# Mutating a nanobody against a Leeuwenhoekiella response regulator receiver domain

The starting design was a 112-residue nanobody modeled against a response regulator receiver domain-containing protein from Leeuwenhoekiella. All structures and outcomes were computed, with binding judged at the predicted interface, and none was measured.

Target sequence: MQGEVLIVDDDKTICLIHKYLLKTVHNIEPRFYTCAGDALKCIADSPNSSKYIIYLDINMPVLNGWDFLERLYQFKNKDRFSVILVTSSIDAVDKSKAKDYDLVQGYIEKPLNKPKISTLDQMIGNFS

Starting nanobody: EVQLVESGGGLVQAGGSLRLSCVASGITFSIDTLAWYRQPPGNERDWVATIRRYSTEYADSVKGRFTVSRDNAKNTLYLQMNSLEPEDTATYYCWDPFEFIWGQGTLVTVSS

Structure prediction before any mutation:
């Protein structure tokens, strides 16, 4: 089973744009969730052995990106999660905080583009 | 602002060794993860190795020959390259996935 590519961002337009870009780089059809809770439920309800690459927005209502990350650490075999934060924040504090999470592989300022995705994809050693 | 500077490249014969350095400056919060990439002449950049806070990872083509390490006191990343082959000829870059910045590169030429 190859991996899953998830987009978690409360802005549906951003989700659609990023889904299109990620489809051109990954060999997996990306899925998106505009609600962090729905993404967590999907992960919980589909416990297969595939790896997840999660493109995660920080600033979301109800459950923000940091809350989402904390919830990921509660799953078994959390090593299967690779998170890329995708956000409008350029705050050094947010970048430093991101490094406290071993699951976070990178921090990308919106918008995504192919070079940013491709460079990280190589490093993650992912789902090709 | 954040800056990465590679050094240590040069000409070496096949079977030889080199150690590359990448010095990070201007970083106050985010030096835990850095990666090495290389660009062979006329080709795209390829991932080589990553160091994280608690782990290291290597591309299959360099496993067993290259070792990445870090000196946090000096904000310096190292790439020890042993048993070099002509295929290792490339410009080597370090890269910060959190600042999304590259160094200027250092050229390694491996002659047969």
């Amino acid at each position: 089973m190859q991996g899953e590519v998830l987009i978690v961002d409360d802005d549906k337009t951003i989700c659609l744009i990023h889904k299109y870009l990620l489809k051109t780089v990954h060999n997996i059809e990306p899925r998106f969730y505009t609600c962090a809770g729905d993404a967590l439920k999907c992960i919980a309800d589909s416990p297969n052995s595939s790896k997840y690459i999660i493109y995660l927005d920080i600033n979301m209502p109800v459950l923000n990106g940091w809350d989402f990350l904390e919830r990921l650490y509660q799953f078994k075999n959390k090593d299967r999660f690779s998170v890329i934060l995708v956000t409008s924040s350029i705050d050094a504090v947010d970048k430093s905080k991101a490094k406290d999470y071993d699951l976070v592989q990178g921090y990308i300022e919106k918008p995504l583009n192919k070079p940013k995705i491709s460079t990280l994809d190589q490093m993650i050693g992912n789902f090709s | 602002e954040v800056q990465l500077v590679e050094s240590g490249g040069g000409l070496v014969q096949a079977g030889g060794s080199l150690r590359l350095s990448c010095v990070a400056s201007g970083i106050t919060f985010s030096i835990d993860t850095l990666a090495w990439y290389r660009q062979p002449p006329g080709n795209e950049r390829d991932w080589v190795a990553t160091i994280r806070r608690y782990s290291t990872e290597y591309a299959d083509s360099v496993k067993g020959r290259f070792t990445v390490s870090r000196d946090n006191a000096k904000n310096t990343l190292y790439l020890q390259m042993n048993s070099l082959e002509p295929e290792d000829t490339a410009t080597y870059y370090c890269w910060d996935p959190f600042e999304f910045i590259w160094g200027q590169g250092t050229l390694v030429t491996v002659s047969s």

Numbering is sequential along each chain, and residues are the nanobody's unless labeled "target". CDR3 lay along the strand containing target Tyr107 and reached the neighboring helices. CDR1 met target Ser96 and Lys99, and CDR2 reached target Asp100 and Gln105. Framework residues Tyr37, Arg45, Trp47 and Trp102 contacted the helix bearing target Thr119, Gln122 and Met123. Each candidate was made from, and compared with, the best design so far, called the working design.

## 1. Phe29→Ile, Pro97→Tyr

Phe29 rested on target Ser96, while Pro97 touched target Met123 and shared a backbone hydrogen bond with target Tyr107. Modeling suggested that the mutations greatly loosened binding, and no reliable pose emerged. Tyrosine may have crowded the strand, although position 29 could also have contributed.

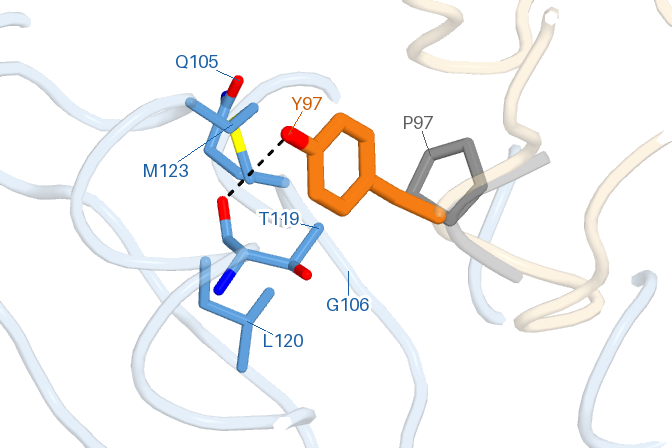
Pro97→Tyr near target Gln105, Gly106 and Met123, with the old side chain gray, the new one orange and target residues blue. Throughout, dashed lines are the polar contacts of just the one model drawn; the text counts only contacts that most of the models share.

## 2. Thr28→Gly, Arg53→Lys, Tyr54→Arg

Thr28 had no stable contact, and Tyr54 grazed target Asp102. Arg53 bonded to the target Lys99 backbone and formed a salt bridge with target Asp100. The predicted complex appeared more stable, and this became the working design. Lys53 kept the bridge, the backbones of 53 and 54 hydrogen-bonded to target Asp102, and Arg54 bonded to the target Asp100 backbone. A more positive CDR2 plausibly suited this acidic patch.

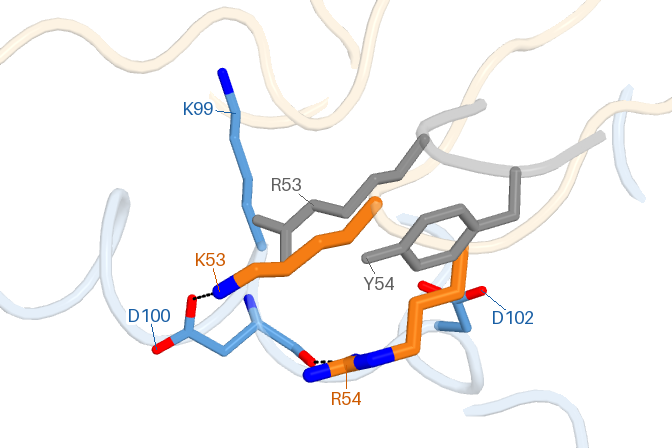
Arg53→Lys and Tyr54→Arg beside target Lys99, Asp100 and Asp102.

## 3. Phe29→Tyr, Ser30→Asn, Thr33→Val, Glu57→Lys

Target Lys99 was brushed by Phe29, bonded to the Ser30 backbone and packed against Thr33; Glu57 skimmed target Met123. Predicted binding proved superior, and all four mutations were carried forward. Asn30 added a hydrogen bond to target Lys99, and Val33 preserved the packing. Arg54 gained a salt bridge with target Asp102 as other CDR2 contacts there lapsed. The new polar contacts may have helped, but no mutation was isolated.

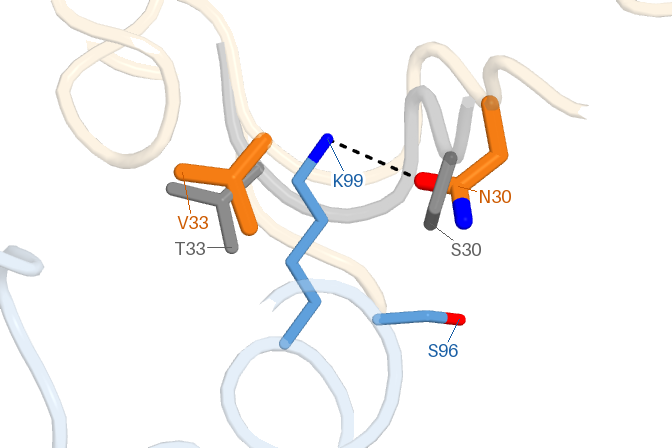
Ser30→Asn and Thr33→Val beside target Ser96 and Lys99.

## 4. Leu34→Met

Leu34 had no lasting contact with the target. With methionine, the nanobody was predicted to bind about as well as before, and leucine was retained. Met34 also stayed off the interface, which probably explained the indifference.

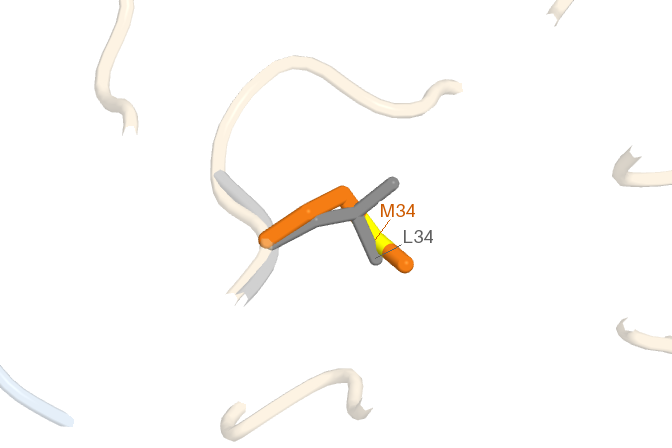
Leu34→Met, with no target residue close enough to be drawn.

## 5. Lys53→Tyr, Tyr58→Ile, Asp96→Tyr, Phe100→Leu

Lys53 and Asp96 formed salt bridges with target Asp100 and Lys99, respectively. Phe100 packed against target Ile108, Lys116 and Leu120, and Tyr58 had no stable contact. The model indicated much looser binding, without a dependable pose. Removing two charge pairs while shrinking a hydrophobic contact was the likely cost.

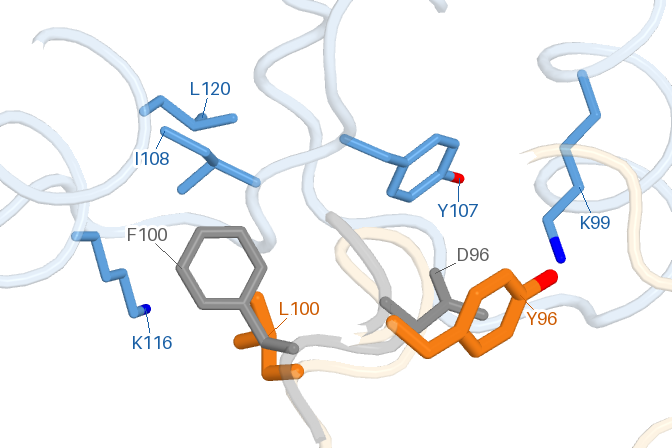
Phe100→Leu and Asp96→Tyr, laid onto the earlier pose, near target Lys99, Ile108 and Leu120.

## 6. Tyr29→Phe, Asp96→Gly, Phe98→Trp

Tyr29 grazed target Lys99, with which Asp96 was paired. Phe98 nestled among target Ala98, Lys99 and Val104 through Tyr107. The computed complex appeared far less stable, and its geometry was uncertain. The lost charge, a more flexible loop or the larger ring could each have been responsible.

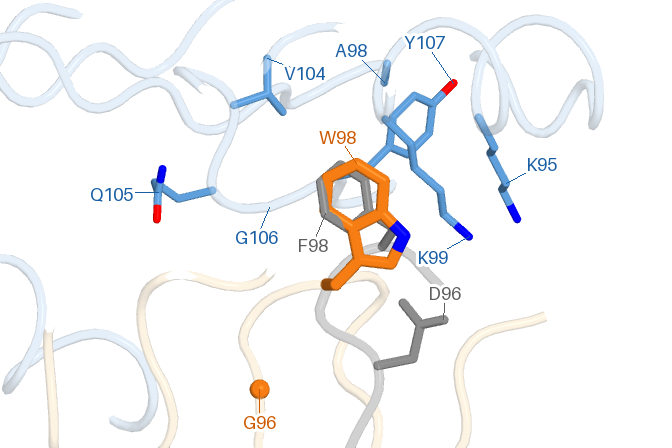
Phe98→Trp and Asp96→Gly near target Ala98, Lys99, Val104 and Tyr107.

## 7. Tyr58→Ile, Phe98→Thr, Phe100→Glu

Tyr58 lay off the interface, whereas the phenylalanines packed along target Val104 through Ile108. Predicted binding was markedly inferior. Thr98 reached only target Lys99, and Lys53 lost its salt bridge. Glu100 paired with target Lys95 but sat near the like charge of target Glu109. New polar contacts apparently could not replace the aromatic packing.

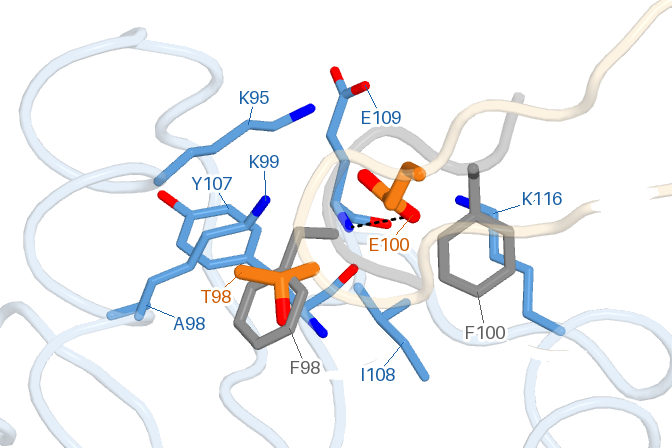
Phe98→Thr and Phe100→Glu near target Lys95, Lys99, Ile108 and Glu109.

## 8. Ala35→Ser, Arg54→Leu, Tyr58→Asp, Asp96→Phe

Ala35 brushed target Met123, and Tyr58 had no stable contact. Arg54 engaged target Asp100 and Asp102, and Asp96 paired with target Lys99. The nanobody ended up with far worse predicted binding and could not be placed reliably. Nonpolar replacements presumably left those target charges poorly partnered.

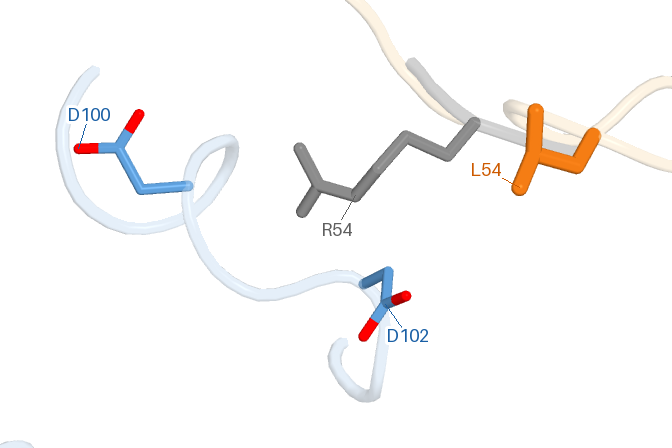
Arg54→Leu beside target Asp100 and Asp102.

## 9. Pro97→Thr

Pro97 touched target Met123 and held the backbone bond to target Tyr107. Modeling suggested that threonine loosened binding greatly. Thr97 bonded to the target Gln105 backbone and touched target Leu120 and Met123, but the bond to target Tyr107 disappeared and Phe98 slipped off target Gln105. Proline's rigid ring probably held CDR3 in register with the strand.

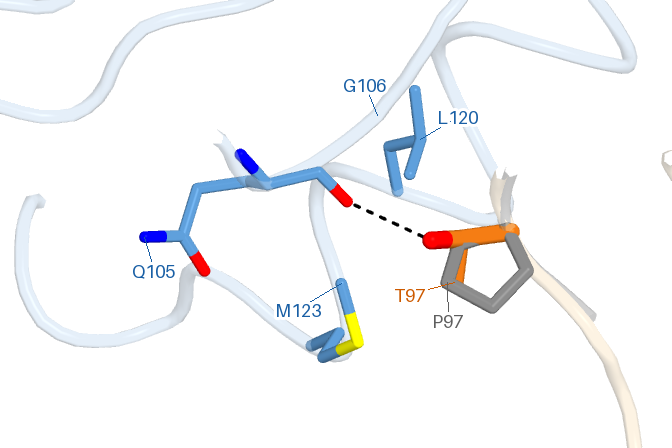
Pro97→Thr among target Gln105, Gly106, Leu120 and Met123.

## 10. Trp95→Asp, Pro97→Ala, Phe100→Pro

Trp95 lay on target Thr119 and Leu120, Pro97 bonded to target Tyr107, and Phe100 covered target Ile108 and Leu120. The predicted complex appeared much less stable, with no trustworthy pose. Placing charge on a largely nonpolar surface and relocating the proline likely disrupted both packing and loop shape.

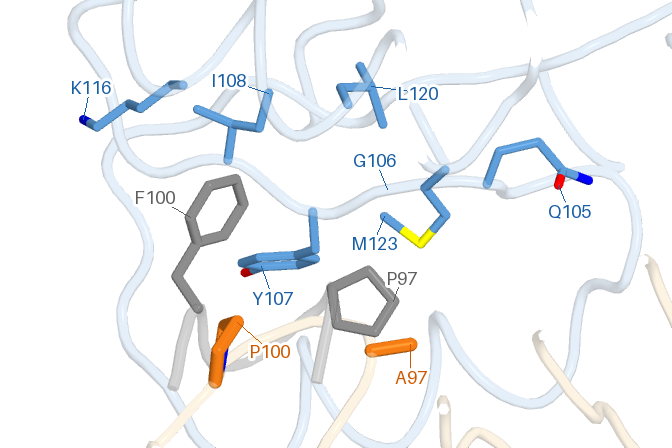
Pro97→Ala and Phe100→Pro near target Tyr107, Ile108, Leu120 and Met123.

## 11. Glu99→Trp

Glu99 lay against target Lys95 and formed a salt bridge with it. Predicted binding was superior with tryptophan, which entered the working design. Trp99 spread across target Ala92, Lys95, Ser96 and Lys99, and the Gly28 backbone gained a bond to target Ser96. Covering the helix, including the lysines' hydrocarbon stems, seemed worth more than the charge pair.

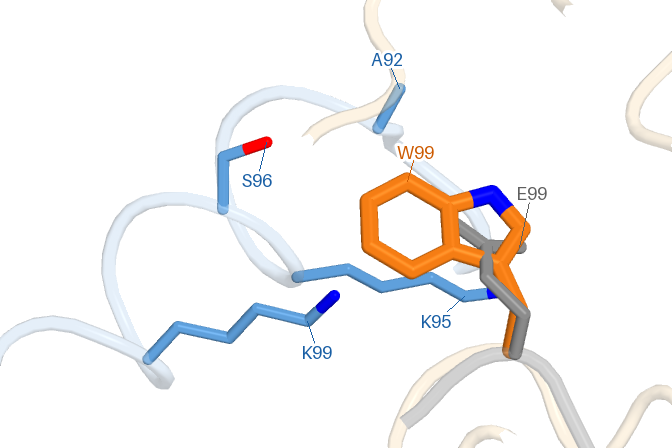
Glu99→Trp against target Ala92, Lys95, Ser96 and Lys99.

## 12. Val33→Asp, Trp95→Tyr, Pro97→Ser

Val33 contacted target Lys99, Trp95 covered target Thr119 and Leu120, and Pro97 bonded to target Tyr107. The nanobody was predicted to bind far worse, and its pose shifted. Asp33 paired with target Lys99 and Tyr95 bonded to target Thr119, but Tyr37 lost its bond there. The backbone bond to target Tyr107 passed to Phe98, suggesting that the loop slipped without proline.

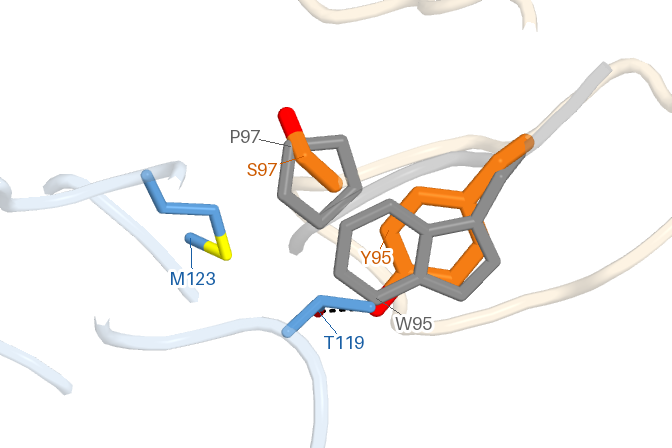
Pro97→Ser and Trp95→Tyr near target Thr119 and Met123, with the old nanobody laid onto the new pose.

## 13. Asn30→His, Lys53→Asp, Trp95→Ser

Asn30 bonded to target Ser96 and Lys99, Lys53 paired with target Asp100, and Trp95 rested on target Thr119 and Leu120. The model pointed to much looser binding and left the pose unresolved. Asp53 would probably have repelled target Asp100, and serine offered little nonpolar surface.

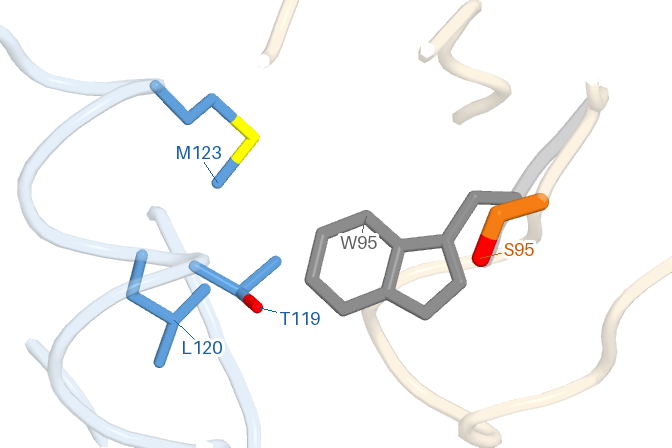
Trp95→Ser near target Thr119, Leu120 and Met123.

## 14. Gly28→Lys, Val33→Ala, Arg54→Tyr, Trp99→Ser

Gly28 bonded to target Ser96, Val33 contacted target Lys99, and Arg54 by then only grazed target Asp102. Trp99 covered the helix around target Lys95. The computed complex appeared far less stable. Tyr54 packed against target Asp102, but the other three lost steady contact. Uncovering the helix was the probable cause.

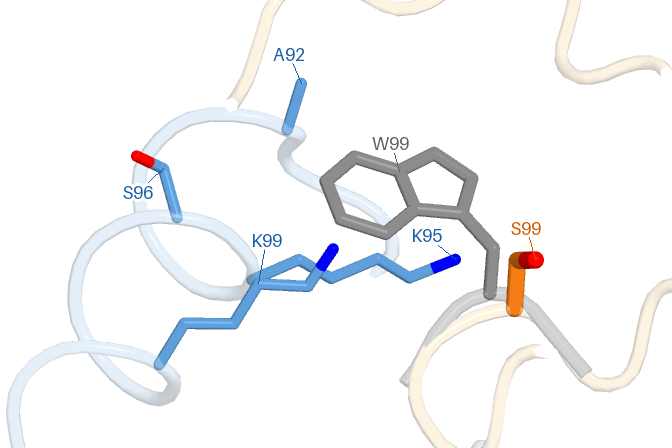
Trp99→Ser beside target Ala92, Lys95, Ser96 and Lys99.

## 15. Asp32→Thr, Thr50→Ser, Asp96→Asn, Phe98→Trp

Asp32 touched target Lys99 near the like charge of target Asp100, and Thr50 touched target Met123. Asp96 paired with target Lys99, and Phe98 sat between that helix and the strand. Predicted binding was greatly inferior, with no credible pose. Any relief of repulsion was apparently outweighed, perhaps by the lost bridge or larger ring.

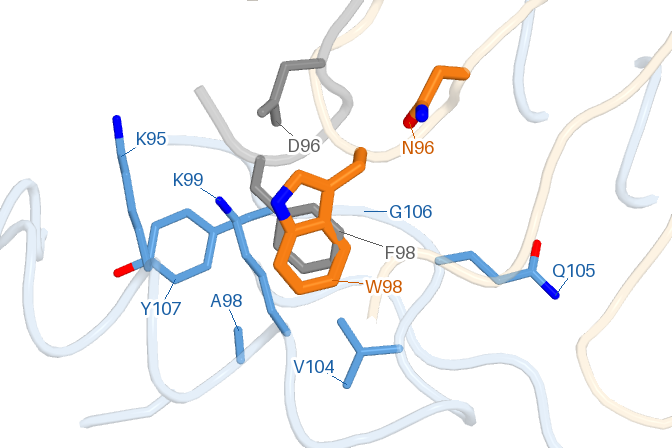
Phe98→Trp and Asp96→Asn near target Lys99, Val104 and Tyr107.

## 16. Phe98→Trp

Phe98, enclosed by target Ala98, Lys99 and Val104 through Tyr107, was mutated alone. The nanobody ended up with far worse predicted binding and no reliable placement. The pocket was probably too tight for an indole, which could also have explained candidates 6 and 15.

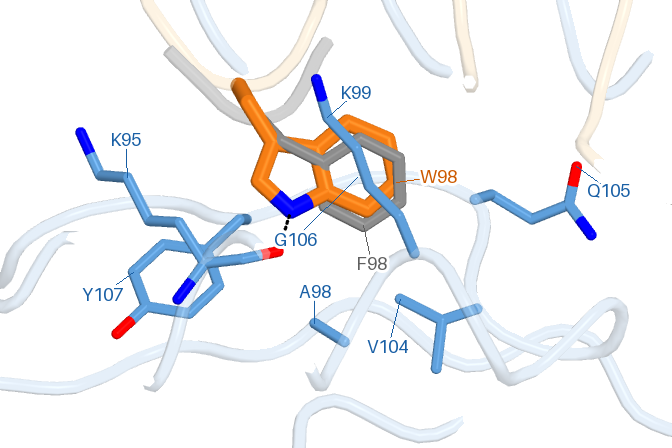
Phe98→Trp among target Ala98, Lys99, Val104, Gly106 and Tyr107.

## 17. Trp95→Ile, Trp99→Tyr

Trp95 lay on target Thr119 and Leu120, and Trp99 spanned target Ala92, Lys95, Ser96 and Lys99. Modeling suggested that the pair tightened binding, and both were adopted. Ile95 merely brushed target Thr119 and Tyr99 packed only on target Lys95, although Phe100 reached target Thr119 and Asn30 regained a bond to target Lys99. These contacts did not clearly explain the gain; smaller side chains may have let CDR3 settle better.

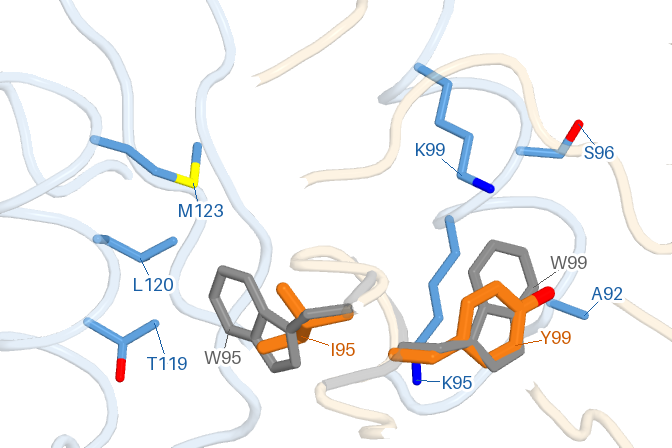
Trp99→Tyr and Trp95→Ile near target Lys95, Lys99, Thr119 and Leu120.

## 18. Val33→Ser, Tyr99→Glu, Phe100→Gln

Val33 and Tyr99 packed on target Lys99 and Lys95, respectively, and Phe100 on target Ile108, Lys116, Thr119 and Leu120. The predicted complex appeared much less stable. Ser33 kept its contact and Glu99 restored the original salt bridge, but Gln100 only bonded to the target Tyr107 backbone. Losing both rings was the likely penalty.

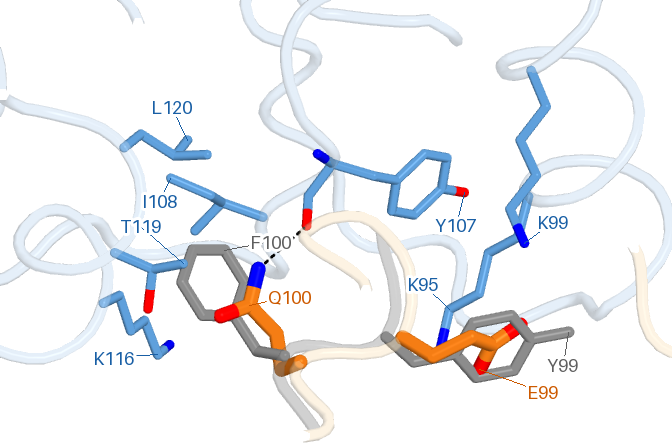
Phe100→Gln and Tyr99→Glu near target Lys95, Tyr107, Ile108 and Leu120.

## 19. Ile95→Gln, Tyr99→Gln

Ile95 skimmed target Thr119, and Tyr99 rested on target Lys95. Predicted binding was far inferior. Each glutamine made only glancing contact with the same partner, suggesting that flexible polar side chains poorly replaced nonpolar bulk at one or both positions.

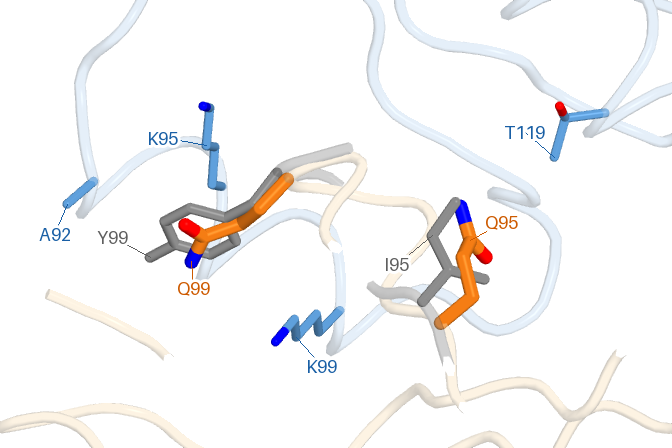
Tyr99→Gln and Ile95→Gln near target Lys95 and Thr119.

## The final design and what the target favored

Candidate 17 was best overall, with a confidently modeled interface and far better predicted binding than the start. It carried Thr28→Gly, Phe29→Tyr, Ser30→Asn, Thr33→Val, Arg53→Lys, Tyr54→Arg, Glu57→Lys, Trp95→Ile and Glu99→Tyr.

Final nanobody: EVQLVESGGGLVQAGGSLRLSCVASGIGYNIDVLAWYRQPPGNERDWVATIRKRSTKYADSVKGRFTVSRDNAKNTLYLQMNSLEPEDTATYYCIDPFYFIWGQGTLVTVSS

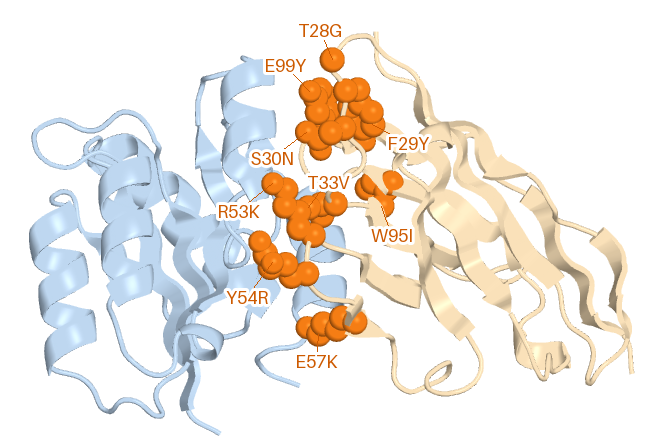
The final complex, with the target pale blue, the nanobody pale orange and side chains that differ from the start as orange spheres.

The predictions favored a CDR3 with Pro97 bonded to target Tyr107, Phe98 filling the adjacent pocket, and an aromatic residue at 99 against target Lys95. Evidence from combined mutations also supported Phe100 over target Ile108 and Leu120, and a nonpolar residue at 95.

Around this core, the favored designs surrounded target Lys99 with Asn30, Val33 and acidic Asp96, and presented basic residues at 53 and 54 to target Asp100 and Asp102. The framework contacts with target Thr119, Gln122 and Met123 persisted but were never tested by mutation.

The predictions argued most directly against replacing Pro97 or enlarging Phe98. They also disfavored candidates that removed the charge at 53 or 96, or that traded CDR3's aromatic packing for polar side chains, even when new salt bridges formed.